# Designing a minibinder against a bacterial GNAT acetyltransferase

An arginine ringed by the binder's acidic side chains was the most distinctive residue of this site on a bacterial GNAT family N-acetyltransferase. It projected from a target helix that also carried small threonine and alanine side chains, close to a loop containing glycine and aromatic residues.

Target sequence: MSECPTLETDRLHLRPFVDDDVEAYFALYDTPEVRRSLHVADSFSRDDAWAHLALWRGQWALRGTGQWALERRDTGAFIGRAGSHLPERAGWPGLEIGWTLHPDHWGHGYATEAGRAAVDWCFANHDVDELVSVILPENTASQAVARRLGFVLSEERTLPHFPQQPHGIWRLTRPATSDDPSAFGQ

Starting minibinder, 65 residues: MNLNALNLEEVEELLEWARTEGTVEAFGKKYATTKDPKITEPEFEGFIEDLEDIEEILEEQEARQ

The predicted pose of the binder on its target:
């Protein structure tokens, strides 16, 4: 079984979720601004939060990819989550990269910083040609992060899991290492 | 600040402020939390870049409607 790796960025520690994260994870999703951006039900419970932690640990163990708990290196504060998502949902467009930060930590570039680490890790460790991000049209802040990471809006699609409105399907193609023009004349 | 709550006019007003009157100190005073007022020049520049991306996104969305 695969284990969740630990990564470091300039300001963040990307680490496995642990059982003690459940309160901070719940507090993240008990925030109206976060729920509205992701269409999370008002009934989201602490039990739902714990189920998410188990899902992320399980996805790492079973599929070798998943979400990281985000922690500030300077304070040790839990600030949110970022990483990959590969659900068993009909019509799902690919290996998804996503992020969610507590509103107290918005406006500092943490989502872009974590998202870049996640993208780089996924391309280095998985044999995929592209990554996706599935983002509500009204979530313009996350769309801005996706653009900064190099994602391009490919289409808007009504997904079976989210039947009431379309989502933007943002795609990032694996970067080329080089295109060698010396092959000209062959 | 909740960037998802901004409409196009509000984004353009913030961009005009940020490009003319805004400083890292003014941004920190106006938008940083009271617990950690240390905003760096790269963070302020990143805020401007976020607004520019959101402006383009909102313009593209209006063009599709």

All structures came from models, and effects on binding were predicted from those interfaces rather than measured.

The arginine was target R148, paired with E49, D50 and D53 on the binder's third helix. Farther along that helix, I54, I57 and L58 covered the target patch of T140, Q143 and A144. Each step made its swaps on the template, meaning the best design up to that point. Swaps always refer to binder positions.

## The ends of the third helix and the binder's loops

Step 1, P42E+D50T+Q61R, was predicted to impair binding severely. Binder D50 had formed a salt bridge with target R148, Q61 had hydrogen-bonded to the backbone of target P137, and P42 had lacked a steady partner. The variant could not be placed reliably, so its new contacts were unknown. Losing the charge at position 50 was a plausible cause, though not an isolated one.

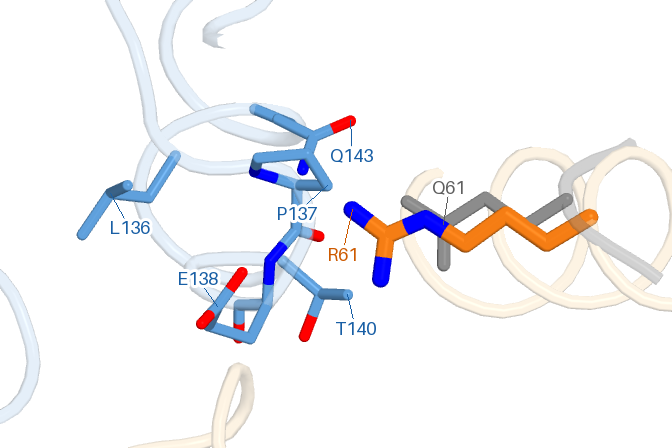
Q61R laid onto the template's pose near target P137, T140 and Q143, with the old side chain gray, the new one orange and target residues blue. Throughout, dashed lines are the polar contacts of just the one model drawn; a bond that most other predictions lack is treated as absent in the text.

In step 2, A5K+Q61R weakened the modelled interaction. Binder A5 lay in a loop without a consistent target contact, leaving the bond from Q61 to target P137 as the known interaction at stake. Both swaps added positive charge against an arginine-rich site, which may have been unfavorable, but no dependable pose emerged to support that idea.

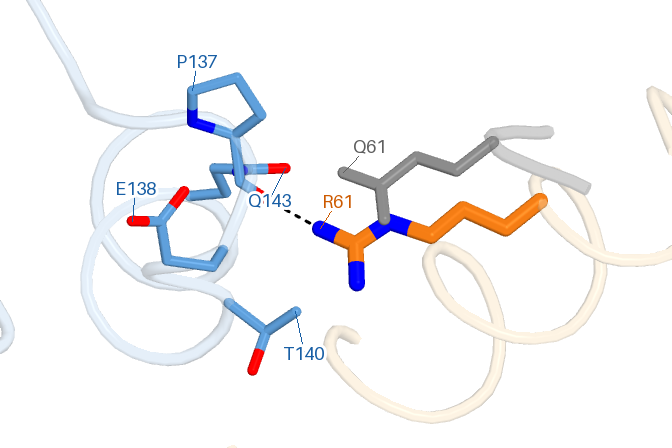
Q61R beside target P137, E138, T140 and Q143.

Step 3 made two loop swaps, N2Y+D36Q, and was predicted to impair binding. Binder N2 had rested against target E33 and W106, while D36 had paired with target R72. Glutamine cannot form that salt bridge, and tyrosine needs more room than asparagine. With the variant's position uncertain, either could have been responsible.

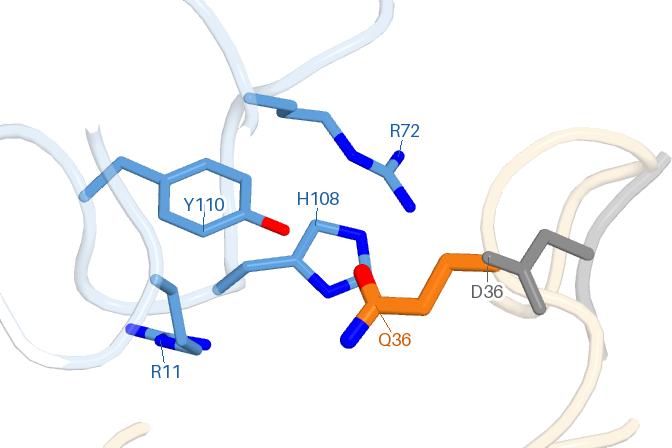
D36Q overlaid on the template's pose, with target R11, R72, H108 and Y110.

With D36N+I57E+Q61E in step 4, the modelled interaction got much weaker. Besides altering the partners of target R72 and P137, this put a carboxylate where binder I57 had packed against target Q143 and A144. Burying a charge there would probably be costly, although the model offered no trustworthy arrangement to inspect.

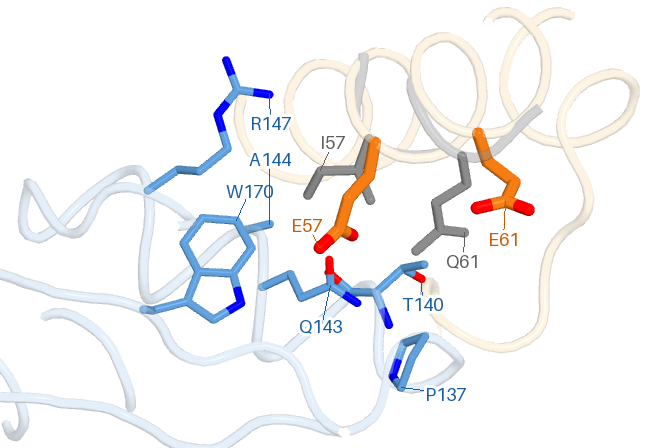
Q61E and I57E on the template's pose, near target P137, Q143, A144 and R147.

Step 5, D36Y+D50K, brought a large predicted loss of binding. The binder's aspartates had formed salt bridges with target R72 and R148, respectively. Tyrosine removed one charge and lysine reversed the other, so repulsion from the target's R148 may help explain why no clear pose was found.

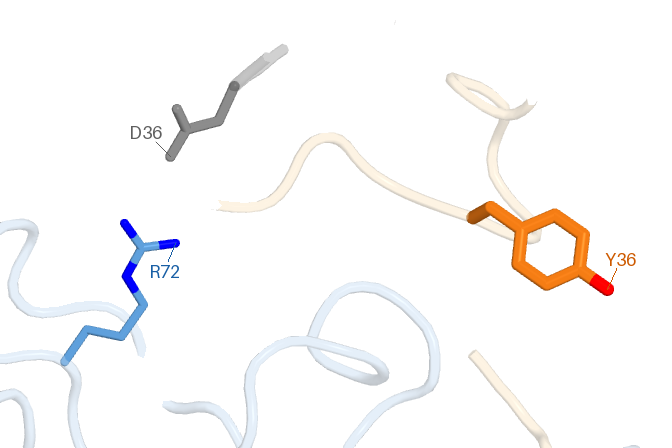
D36Y superimposed on the template's pose beside target R72.

## The acidic face of the third helix

In step 6, E43Y+E49Q+I54T was predicted to impair binding greatly. Binder E43 had made a salt bridge to target R11 and a hydrogen bond to target H108. E49 had paired with target R148, and I54 had leaned on target T140. The swaps removed negative charge and nonpolar surface together, and the unresolved complex did not distinguish their effects.

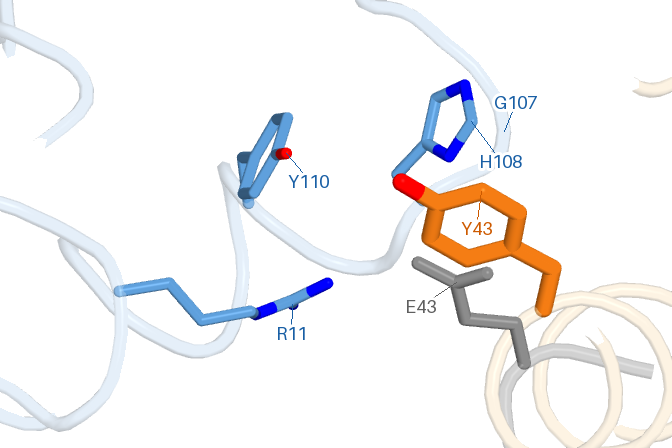
E43Y on the template's pose, among target R11, G107, H108 and Y110.

Step 7 tried E43S+Q61F, and the modelled interaction weakened sharply. Serine is short and neutral, a poor substitute for a glutamate reaching target R11, and a phenylalanine side chain cannot hydrogen-bond to the backbone of target P137. Those losses were inferred from chemistry, since the new placement was unreliable.

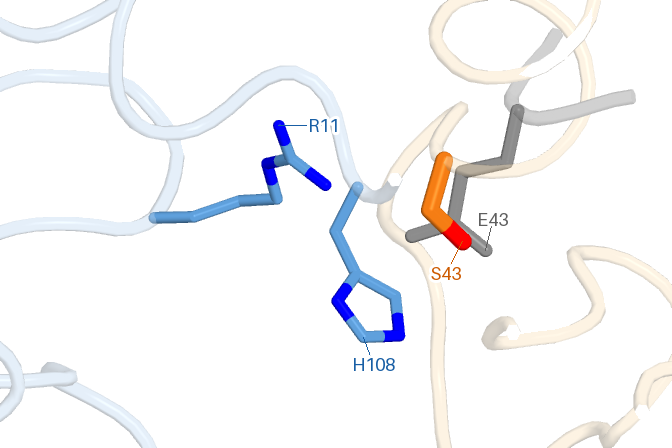
E43S with target R11 and H108.

E43Y+D53W+E56Q, in step 8, also made the modelled interaction far weaker. Binder D53 had lain against target A144 while bridging to R147 and R148, and binder E56 had paired with target R147. Neutralizing both along with E43 probably cost much of the charge complementarity, and tryptophan may have crowded the target helix. No convincing pose resulted.

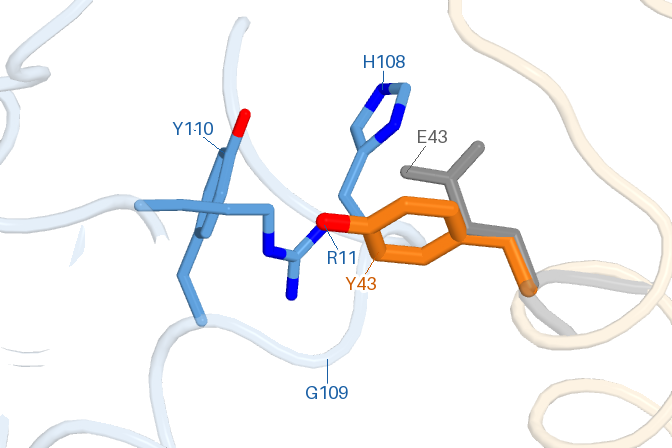
E43Y laid onto the template's pose near target R11, H108, G109 and Y110.

Step 9, E43I+L58F, was predicted to impair binding heavily. Isoleucine could supply neither of binder E43's polar links to target R11 and H108, while phenylalanine enlarged a side chain already resting on target T140. The geometry stayed uncertain. Repeated losses suggested that E43 mattered, but it had never been changed alone.

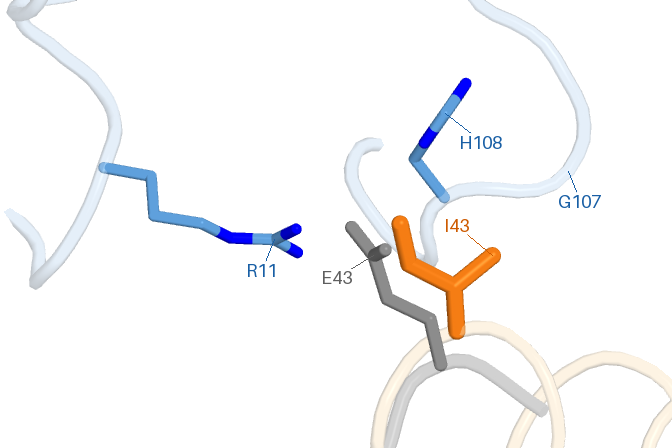
E43I overlaid on the template's pose, with target R11, G107 and H108.

For step 10, L3I+I39V+E49N, the modelled interaction was much weaker. Binder L3 had only grazed target T140 and A141, as I39 had grazed target H108. Loss of the salt bridge from E49 to target R148 was the simplest explanation, though without a reliable pose the two conservative swaps could not be cleared. The starting design remained the template.

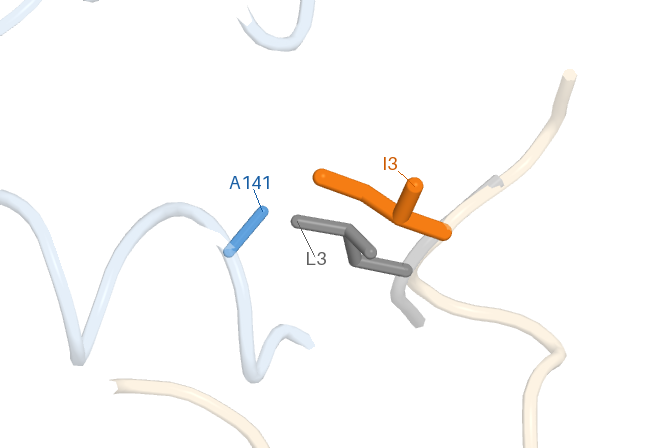
L3I next to target A141.

## The second helix and the edges of the site

Step 11, F27W+Q61E, was predicted to improve binding greatly, and both swaps entered the template. On the binder's second helix, F27 had made no steady target contact, whereas W27 packed against target H108. E61 gave up glutamine's backbone hydrogen bond and only brushed target P137 and T140.

The whole binder also shifted. Its L3 settled against target W106 and A141, and its Y31 backbone hydrogen-bonded to target H108. In exchange, binder N2 left target W106, binder N4 lost a hydrogen bond to target T140, and binder D36 lost its salt bridge to target R72. The larger indole ring plausibly drove the gain by reaching the histidine, but no variant separated it from Q61E.

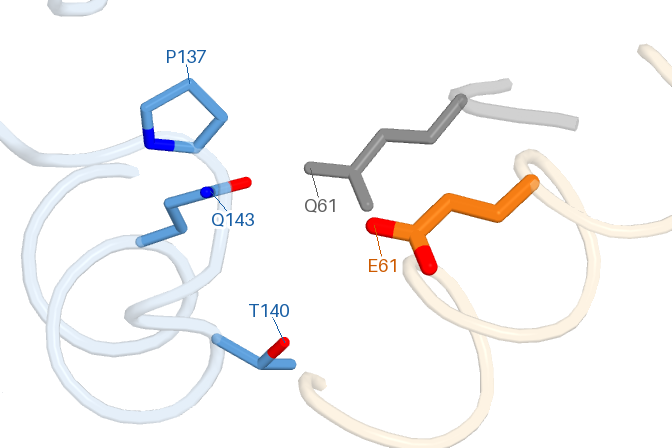
Q61E beside target P137, T140 and Q143.

In step 12, A32N+D50N+E56W left the modelled interaction far weaker. Binder A32 and E56 had made only glancing contact with target H108 and R147, respectively. In the shifted template, binder D50 lay against target G107 and hydrogen-bonded to the backbone of G109. Backbone NH groups are good partners for a carboxylate, so neutral asparagine may have served poorly despite its similar shape. The variant could not be positioned well enough to check.

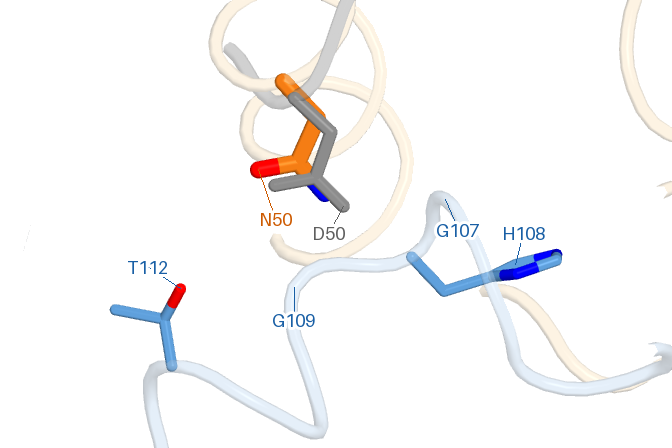
D50N on the template's pose, near target G107, H108, G109 and T112.

With E41A+P42E+E61R in step 13, the modelled interaction got stronger, and all three swaps were carried forward. Binder position 41 had no steady target contact before or after, and E42 packed against target R11 as proline had. The visible change was at binder R61, which restored the hydrogen bond to the backbone of target P137 and added bonds to T140 and Q143.

Arginine's reach and hydrogen-bond donors probably suited this polar edge. Yet R61 had appeared in the weaker designs of steps 1 and 2, so any benefit seemed to depend on the shifted pose or on the accompanying swaps.

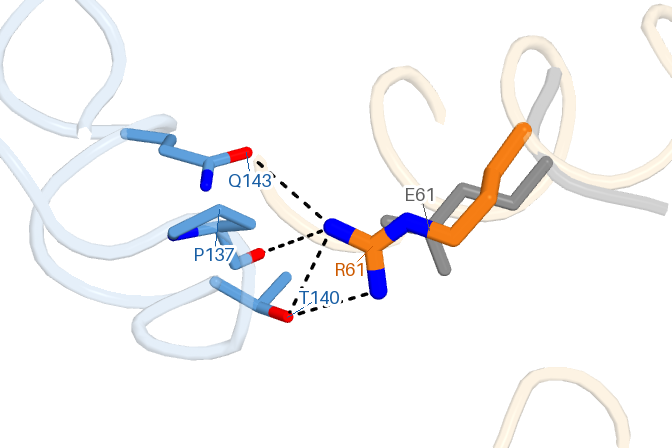
E61R with target P137, T140 and Q143.

## The target's glycine loop and its neighbors

Step 14, A18L+D50T, was predicted to impair binding severely. A18, on the binder's first helix, had no regular target partner. Binder D50 had nestled against target G107 and bonded to the backbones of H108 and G109, a fit that neutral, branched threonine would be unlikely to reproduce. No credible pose emerged, and an effect of L18 on the binder's fold remained possible.

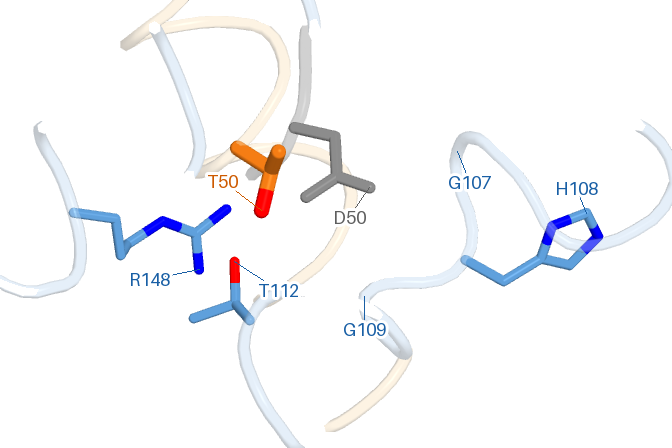
D50T superimposed on the template's pose, with target G107, H108, G109 and R148.

Step 15 exchanged two acids, E49D+D50E, and the modelled interaction became much weaker. Binder D49 kept the packing, salt bridge and backbone hydrogen bond with target R148. Binder E50 still engaged the target loop, now bonding to the backbones of G107 and G109 instead of H108 and G109. Elsewhere, binder L3 lost its packing on target W106, and I57 and L58 lost theirs on target T140.

Net charge was unchanged, which pointed to geometry. An extra methylene at position 50, or one fewer at 49, may have displaced the binder enough to loosen distant contacts.

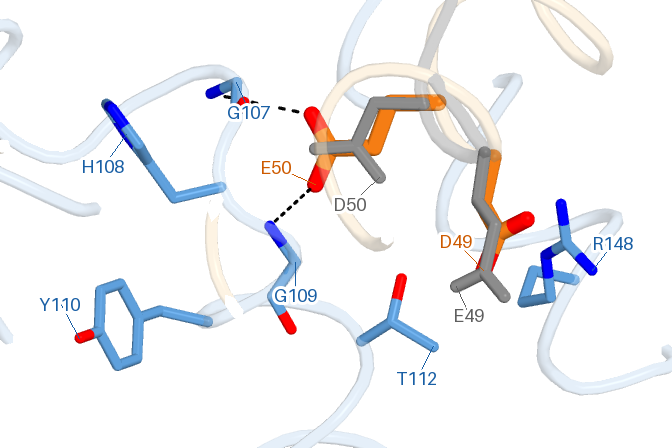
D50E and E49D among target G107, H108, G109 and R148.

A large predicted loss of binding followed D50Q+R61L in step 16. Glutamine lengthened and neutralized the side chain facing target G107 to G109, while leucine could make none of arginine's hydrogen bonds to target P137, T140 and Q143. Both anchors may have suffered, though the new contacts could not be established.

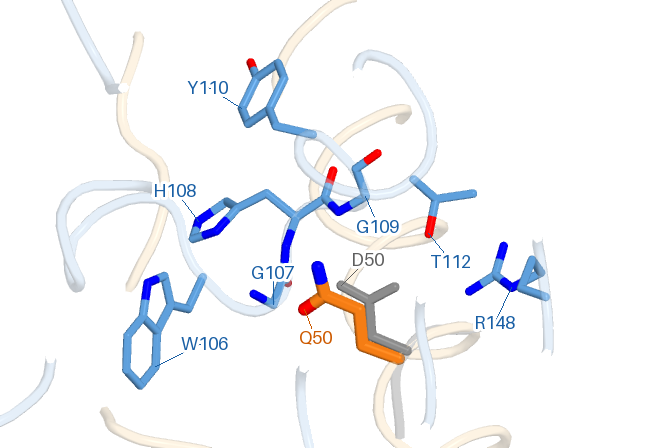
D50Q laid onto the template's pose near target G107, H108, G109 and R148.

In step 17, E43S+E49F+D53M greatly weakened the modelled interaction. By then, binder E43 formed a salt bridge with target R72, packed against H108 and Y110, and hydrogen-bonded to Y110. Binder E49 and D53 both paired with target R148. Removing these acids presumably undid the electrostatic match, and the model found no secure placement.

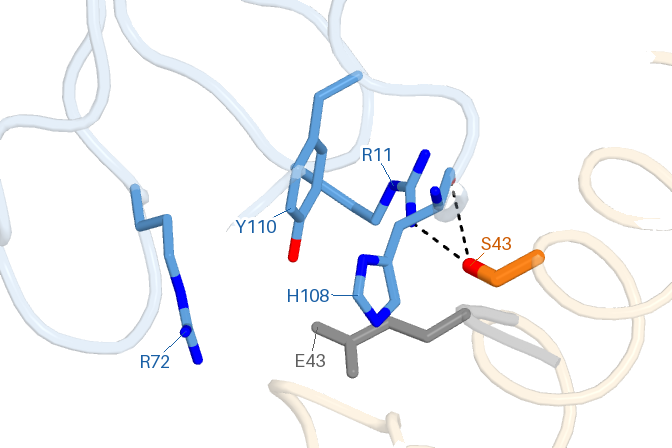
E43S with target R11, R72, H108 and Y110.

Step 18, L3Y+E42F+F47R, was predicted to impair binding sharply. Binder L3 had fitted among target W106, G107 and A141, E42 had lain against target R11, and F47 had skimmed target G107 and H108. Tyrosine may have been too large for leucine's niche, and arginine brought positive charge toward a basic surface. Both ideas remained conjecture without a dependable pose.

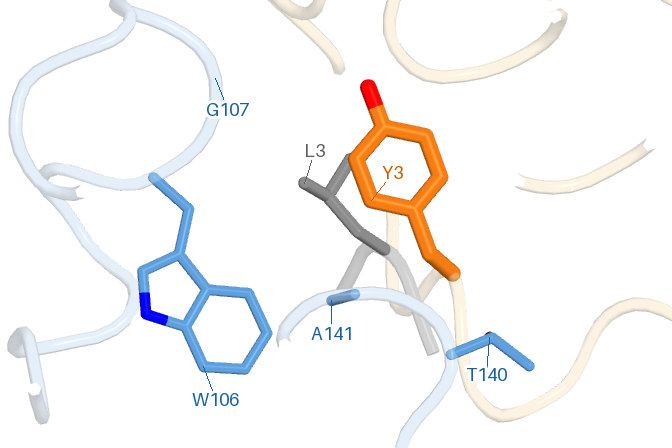
L3Y beside target W106, G107, T140 and A141.

## The whole interface

The best design came from step 13. It differed from the start by F27W+E41A+P42E+Q61R, and its modelled interaction was far stronger, with a confidently predicted interface.

Final sequence: MNLNALNLEEVEELLEWARTEGTVEAWGKKYATTKDPKITAEEFEGFIEDLEDIEEILEEREARQ

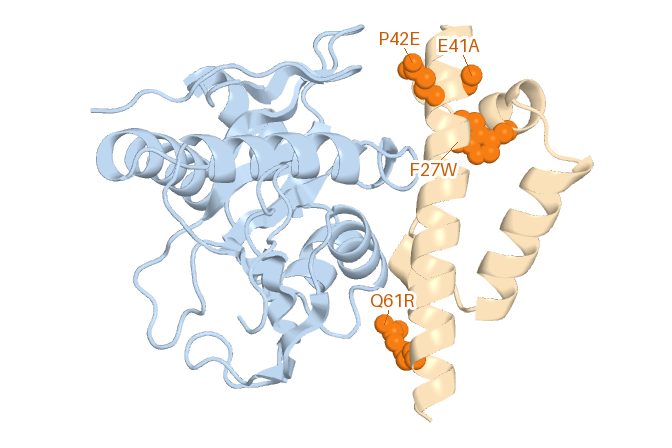
The final complex, with the target pale blue, the binder pale orange and the side chains that differ from the start as orange spheres.

The predictions favored an acidic binder helix matched to the target's arginines: E43 for target R72, E49 and D53 for target R148, and E56 and E60 for target R147. At binder position 50 they favored aspartate against the backbone of the target's glycine loop. Every design that replaced it fared much worse, even with glutamate, although each carried other swaps too.

Around those charges, the models favored aliphatic packing, with binder L3 against target W106 and A141, and binder I54, I57 and L58 around target T140. The best design also offered a large aromatic ring at position 27 for target H108 and a long hydrogen-bond donor at 61 for target P137, T140 and Q143. The predictions argued against combinations that neutralized or reversed the central acids, altered side-chain length at 49 and 50, or put polar or bulkier groups at the aliphatic positions.